Tuning a nanobody against a DUF4399 domain protein

The target is a DUF4399 domain-containing protein from Gammaproteobacteria: MKHSLLIKTLFAATLGLMFSLSSYAYGHAHVSIAYPKDGAVVQSPVVVKFSLEGMTLAPAGTGGPNSGHHHLIVDGELPDLKKPMGGSVTHFGKAQSETVLELAPGKHTLQLILGDKTHTPHMEPVISKKITITVK

The starting binder is a 119-residue nanobody: QVQLQESGGGLVQAGGSLRLSCAASGSFSRKVDLGWYRQAPGKLRELVAAILTHPGNEYADSVKGRFTISRDNAKNTVYLQMNSLKAEDTAVYYCNAEVPIGGSRYDYWGQGTQVTVSS

Structure prediction before any mutation:
Amino acid sequence: MKHSLLIKTLFAATLGLMFSLSSYAYGHAHVSIAYPKDGAVVQSPVVVKFSLEGMTLAPAGTGGPNSGHHHLIVDGELPDLKKPMGGSVTHFGKAQSETVLELAPGKHTLQLILGDKTHTPHMEPVISKKITITVK
Amino acid sequence: QVQLQESGGGLVQAGGSLRLSCAASGSFSRKVDLGWYRQAPGKLRELVAAILTHPGNEYADSVKGRFTISRDNAKNTVYLQMNSLKAEDTAVYYCNAEVPIGGSRYDYWGQGTQVTVSS
């Protein structure tokens, strides 16, 4: 995990020769659910894999300004984006990039949002598309 | 509520070993994600080692091959075996549990134990 901060700094400097693309890293962070796919039919327990670009994945209570950790919304709506997240939003504060969910049969929605070290969404929120899956 | 208590810290010479323990007030389920963090003065807290329900144990690169995280479910205790200690390992070490409750996950932290590695 700490290597990513050092590598990011070095690679950001060396890759600056690709010009304007490096200037988008902080303001253009992107998060998605890499698996399962939207519309998938799966069995429980369900492996869910997260993908994060343009932001450093860091454990809760750690990390600098352009860092965060995944929060997963299962069968819910986006929380208040200006307050620390709690309740029905599930945080993965050890910088996990995947999890396993035990879900009842039927349709479920999944959506990711990044939180900073205090579990608060970033000033420019990093939110995935909501996907729907069917659990048999 | 889970209460966590660390022990086993202290002063040790470089190259030495320590084992940290973190006792919980209640049973850990298999779904609990456990970890050891450390914070040196003037530095950010960092995750050192974790037991994750999925995919498994993970370590910071700076401690791989030297530190081992483990748990004893019968004793409701998580351990950090620290070998080949270096001055750079000097920090307060904190135990953390992420406990799934009612569709959410909650953090519980210990008070910390000091590890000081002398040259």

Residues are numbered sequentially along each chain, not by an antibody scheme. All structures and binding effects here come from computation rather than measurement.

The site centres on a target loop, Thr90 to Ser97, and the strand that follows it. At the start, the binder's CDR3 meets the beginning of the loop, CDR2 reaches the strand, and framework residues cover a neighbouring loop around target Pro59. Each variant is built on the best design so far, the baseline, and compared with it.

What does H54L/P55E/E58K do? This variant is predicted to bind more tightly and becomes the baseline. In CDR2, Leu54 gives up histidine's hydrogen bond to target Glu98 but lies along the strand from Glu98 to Val100. Glu55 hydrogen-bonds to the backbone of target Ser97, where proline only grazed the strand, and Lys58 reaches the backbone of target Ala95 from a previously idle position. The wider CDR2 contact may explain the gain, though the whole binder also shifts.

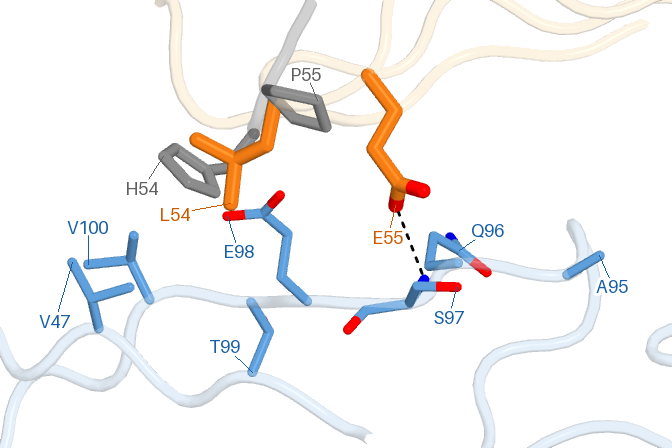
H54L and P55E beside target Ala95 to Val100, with old side chains in gray, new ones in orange and target residues in blue. These views use one predicted model apiece and draw its polar contacts as dashes; some don't hold up in repeat predictions, and the text doesn't count them.

How does K31R/G103V/R105Q fare? Predicted binding is about the same, so the baseline stays. In CDR1, Arg31 keeps lysine's salt bridge to target Glu102 and adds contact with Val100. In CDR3, Val103 rests against target Val74 and Leu103, which glycine only brushed. Gln105 gains a hydrogen bond to the backbone of target His91 but drops arginine's contacts with Phe92 and Thr99. Binder Tyr37 also loses its hydrogen bond to target Lys94, so gains and losses may cancel.

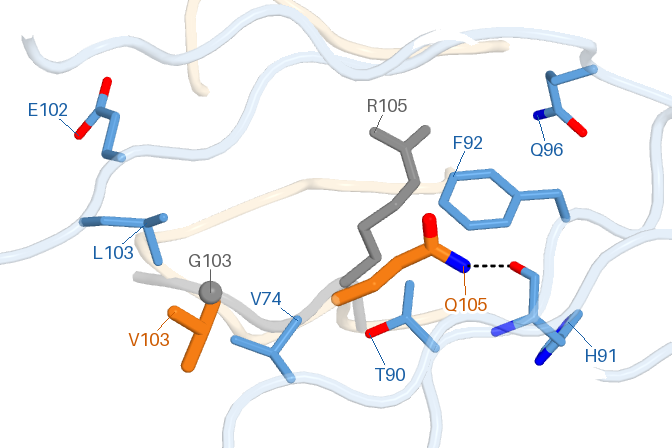
G103V and R105Q with target Val74, Thr90, His91, Phe92 and Leu103.

What about E98A/G102A/S104F, all in CDR3? The result is predicted to bind far more weakly, with no reliable placement on the target. Binder Glu98 had a salt bridge to target Lys94 and a hydrogen bond to Gln96, and alanine's side chain can make neither. That loss is a plausible cause, although the other swaps add bulk at lightly touching positions and could contribute.

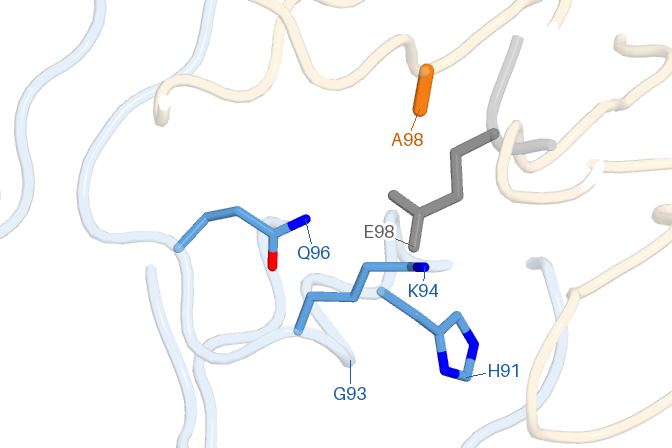
E98A in the binder, near target Gly93, Lys94 and Gln96.

Where does G35R/E55F/S104R lead? To much weaker predicted binding and an uncertain pose. Phe55 cannot reproduce glutamate's hydrogen bond to target Ser97. Binder Gly35 sat just within reach of target Lys94, so an arginine there might crowd and repel the lysine. Binder Ser104 had little contact to lose.

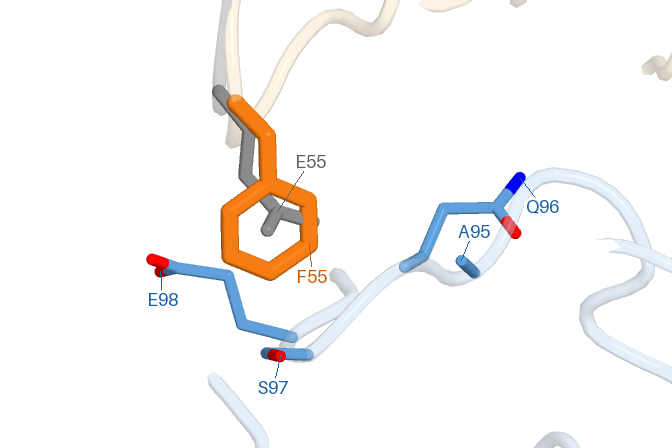
E55F laid onto the earlier design's pose, beside target Ala95 to Glu98.

What happens with E55H/N96R? The nanobody is predicted to bind far more weakly, and its position cannot be trusted. Both original residues made hydrogen bonds, Glu55 to target Ser97 and Asn96 to target Lys94. Replacing the small, neutral asparagine in CDR3 with a long, positive side chain probably suits that lysine poorly, but the swaps are not tested separately.

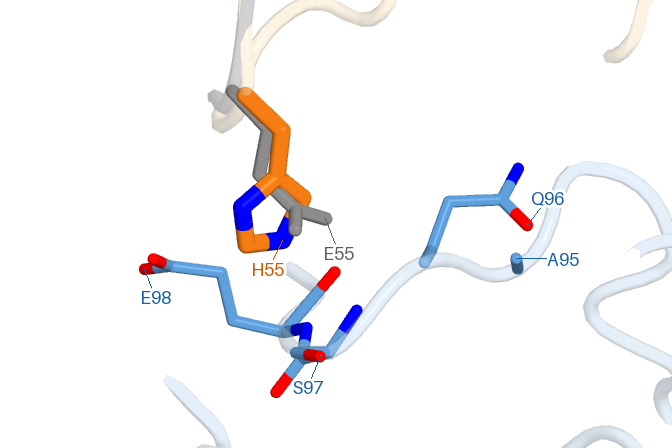
E55H overlaid on the earlier pose, with target Gln96, Ser97 and Glu98.

And L52F/E98M? Predicted binding is much weaker, and no convincing complex emerges. Binder Leu52 and Glu98 both touched target Lys94 and Gln96. Methionine has roughly glutamate's reach without its charge, while phenylalanine may be too bulky for the space leucine filled.

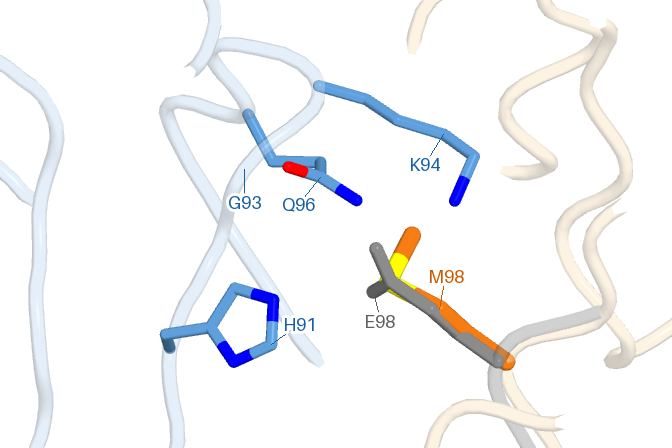
Binder swap E98M placed on the earlier pose, near target Lys94 and Gln96.

How does E98R/G102L compare? It is predicted to bind far more weakly, with no dependable pose to inspect. Arginine reverses the charge facing target Lys94, likely turning attraction into repulsion. Leu102 also replaces a flexible glycine close to target Glu102, which could disturb the shape of CDR3.

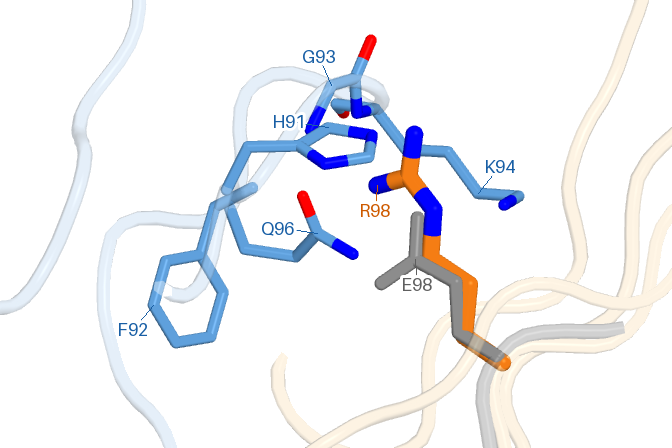
Binder swap E98R on the earlier pose, with target His91 to Lys94 and Gln96.

What comes of D33F/L54V? Binding is predicted to weaken sharply, and the docking is unresolved. In CDR1, phenylalanine removes Asp33's hydrogen bond to target Gln96 and brings a large nonpolar ring to a polar spot. Val54 is shorter than leucine and may cover less of the target strand. Either could be responsible.

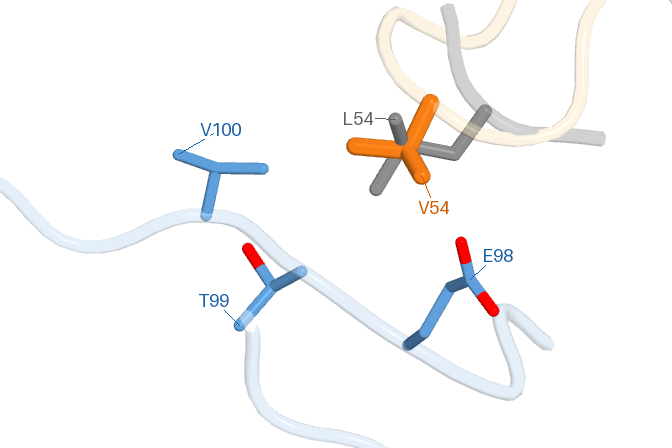
L54V beside target Glu98, Thr99 and Val100.

What is the effect of P100I/R105Q? The pair is predicted to bind more tightly, and both swaps join the baseline. Binder Pro100 had no lasting contact, whereas Ile100 settles against target Thr90 and Phe92, the latter a natural partner for a nonpolar side chain. Gln105 trades arginine's contacts with target Phe92 and Thr99 for packing and a backbone hydrogen bond at His91, while binder Asp107 loses its bond to that histidine. R105Q also appeared in the earlier neutral variant, which hints that Ile100 matters without isolating it.

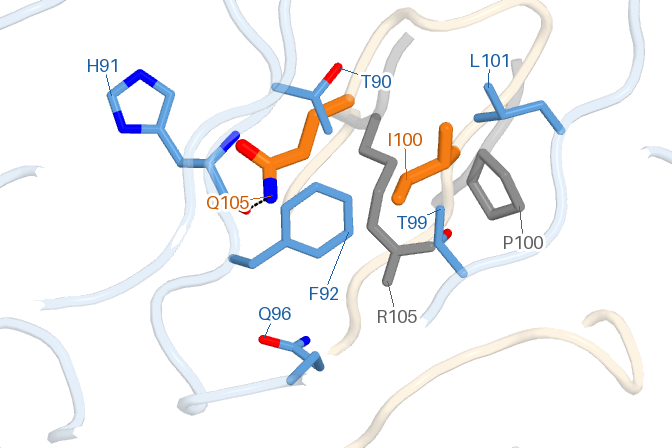
P100I and R105Q with target Thr90, His91, Phe92 and Thr99.

How does L54I/E55H turn out? This variant is predicted to bind much more weakly. Yet Ile54 touches the same strand residues as leucine, and His55 keeps glutamate's contacts while adding a hydrogen bond to the backbone of target Glu98. The contacts do not explain the drop.

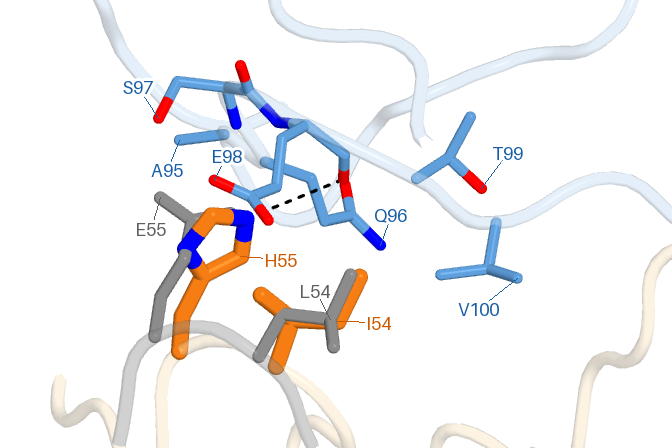
L54I and E55H along target Ala95 to Val100.

What does G35M/E98K/G103L bring? Far weaker predicted binding, without a credible pose. Binder Lys98 puts a positive charge where glutamate paired with target Lys94, and Met35 adds bulk near the same lysine. Leu103 replaces a glycine whose backbone hydrogen-bonded to target Thr90 in this baseline. The charge reversal is a likely contributor.

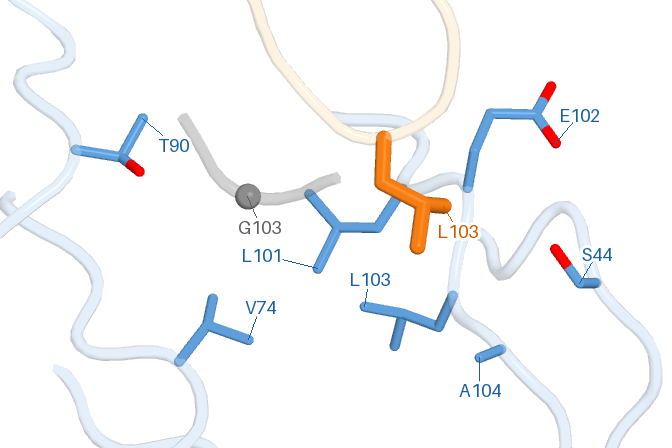
G103L superimposed on the earlier pose, near target Val74, Thr90 and Leu103.

And what of I101V/G103V? It is predicted to bind more tightly and becomes the new baseline. Binder position 101 makes no steady contact before or after. Val103 exchanges glycine's backbone hydrogen bond to target Thr90 for nonpolar contact with target Leu103, and binder Lys58 regains its bond to the backbone of target Ala95. The new packing may help, but G103V was also in the neutral variant, so its value may depend on the surrounding swaps.

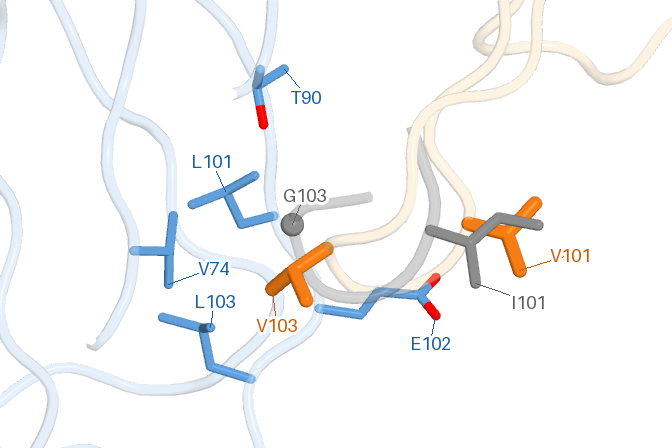
I101V and G103V with target Val74, Thr90 and Leu101 to Leu103.

What follows from E98V/V103I? The design is predicted to bind more weakly, so the baseline holds. Binder Val98 only skims target Lys94, losing both the salt bridge and the hydrogen bond to Gln96. Ile103 leans on target Val74 instead of Leu103. A complex is still modelled here, suggesting that the binder's glutamate is valuable but not always essential for docking.

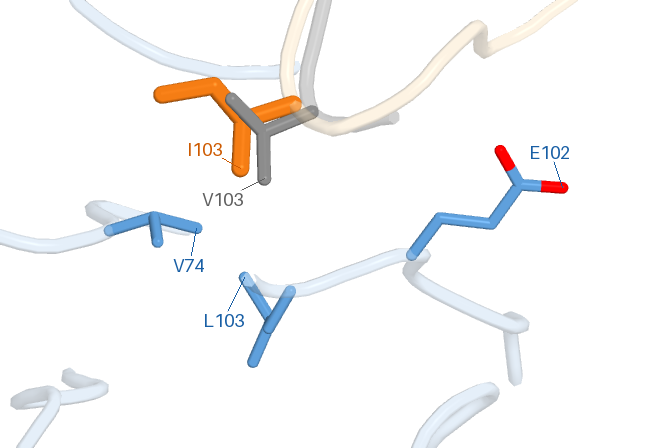
V103I in the binder, beside target Val74, Glu102 and Leu103.

How about D33G/I100T? Predicted binding becomes much weaker. Gly33 loses aspartate's hydrogen bond to target Gln96, and the smaller, more polar Thr100 loses isoleucine's contact with target Phe92. A backbone hydrogen bond between binder Gly102 and target Glu102 also disappears. New contacts elsewhere, including binder Ala50 against target Lys94, apparently do not compensate.

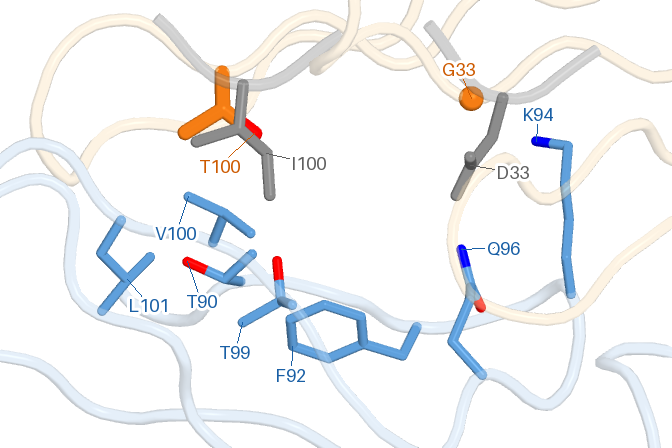
D33G and I100T with target Thr90, Phe92, Lys94 and Gln96.

What does A50I/I100L/V103P do? It is predicted to bind more weakly and is not kept. Ile50 makes fuller contact with target Lys94 than alanine did, but Leu100 only grazes target Phe92, suggesting that shape matters there as well as greasiness. Pro103 leaves target Leu103 for Val74 and a backbone hydrogen bond to Thr90. Farther away, binder Lys31 loses its salt bridge and Leu44 parts from target Gly61 and Lys117, so the cost may be spread across the interface.

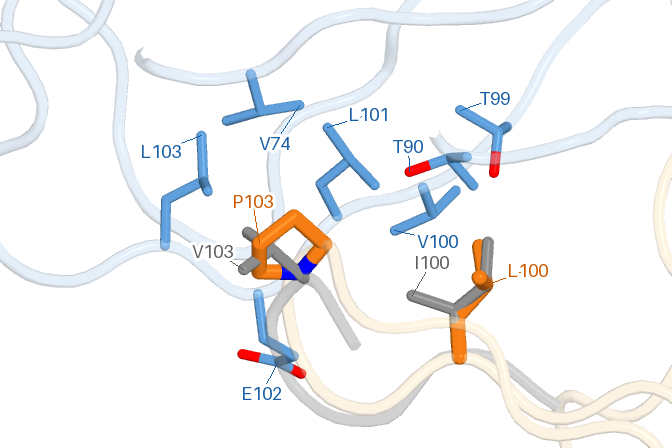
I100L and V103P near target Val74, Thr90 and Thr99 to Leu103.

The best design carries H54L/P55E/E58K/P100I/I101V/G103V/R105Q and is predicted to bind far more tightly than the start, with a confidently modelled interface.

Its sequence is: QVQLQESGGGLVQAGGSLRLSCAASGSFSRKVDLGWYRQAPGKLRELVAAILTLEGNKYADSVKGRFTISRDNAKNTVYLQMNSLKAEDTAVYYCNAEVIVGVSQYDYWGQGTQVTVSS

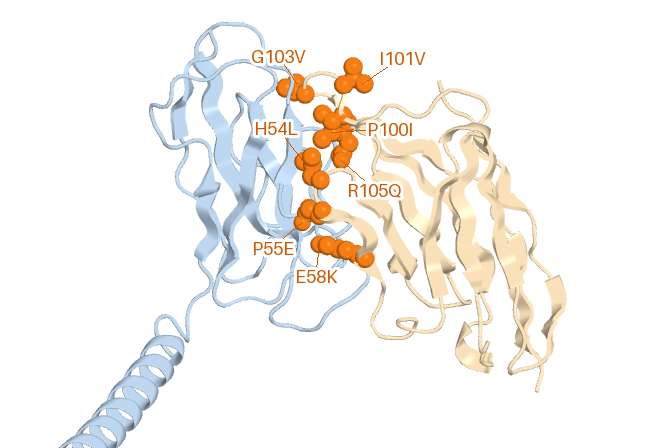
The final complex, with the target in pale blue, the binder in pale orange and side chains that differ from the start as orange spheres.

For this target, the predictions favor a polar core around its Lys94 and Gln96. Binder Glu98 engages both, Tyr37 and Asn96 hydrogen-bond to the lysine, and Asp33 bonds to the glutamine, with Leu47 and Leu52 packed alongside. In CDR2, they favor Leu54 along the target strand, with Glu55 and Lys58 reaching the target backbone. In CDR3, they favor branched nonpolar side chains, Ile100 on target Phe92 and Val103 on target Leu103, together with polar Gln105 at target His91. At the edges, binder Lys31 pairs with target Glu102, and Leu44 covers target Gly61 and Lys117.

The predictions argue against removing the binder's acids at 33 and 98, adding bulk or positive charge around target Lys94, putting a ring in place of Glu55, or replacing Leu54 or Ile100 even with close relatives. Each of those swaps came with others, so these are patterns across variants rather than isolated effects.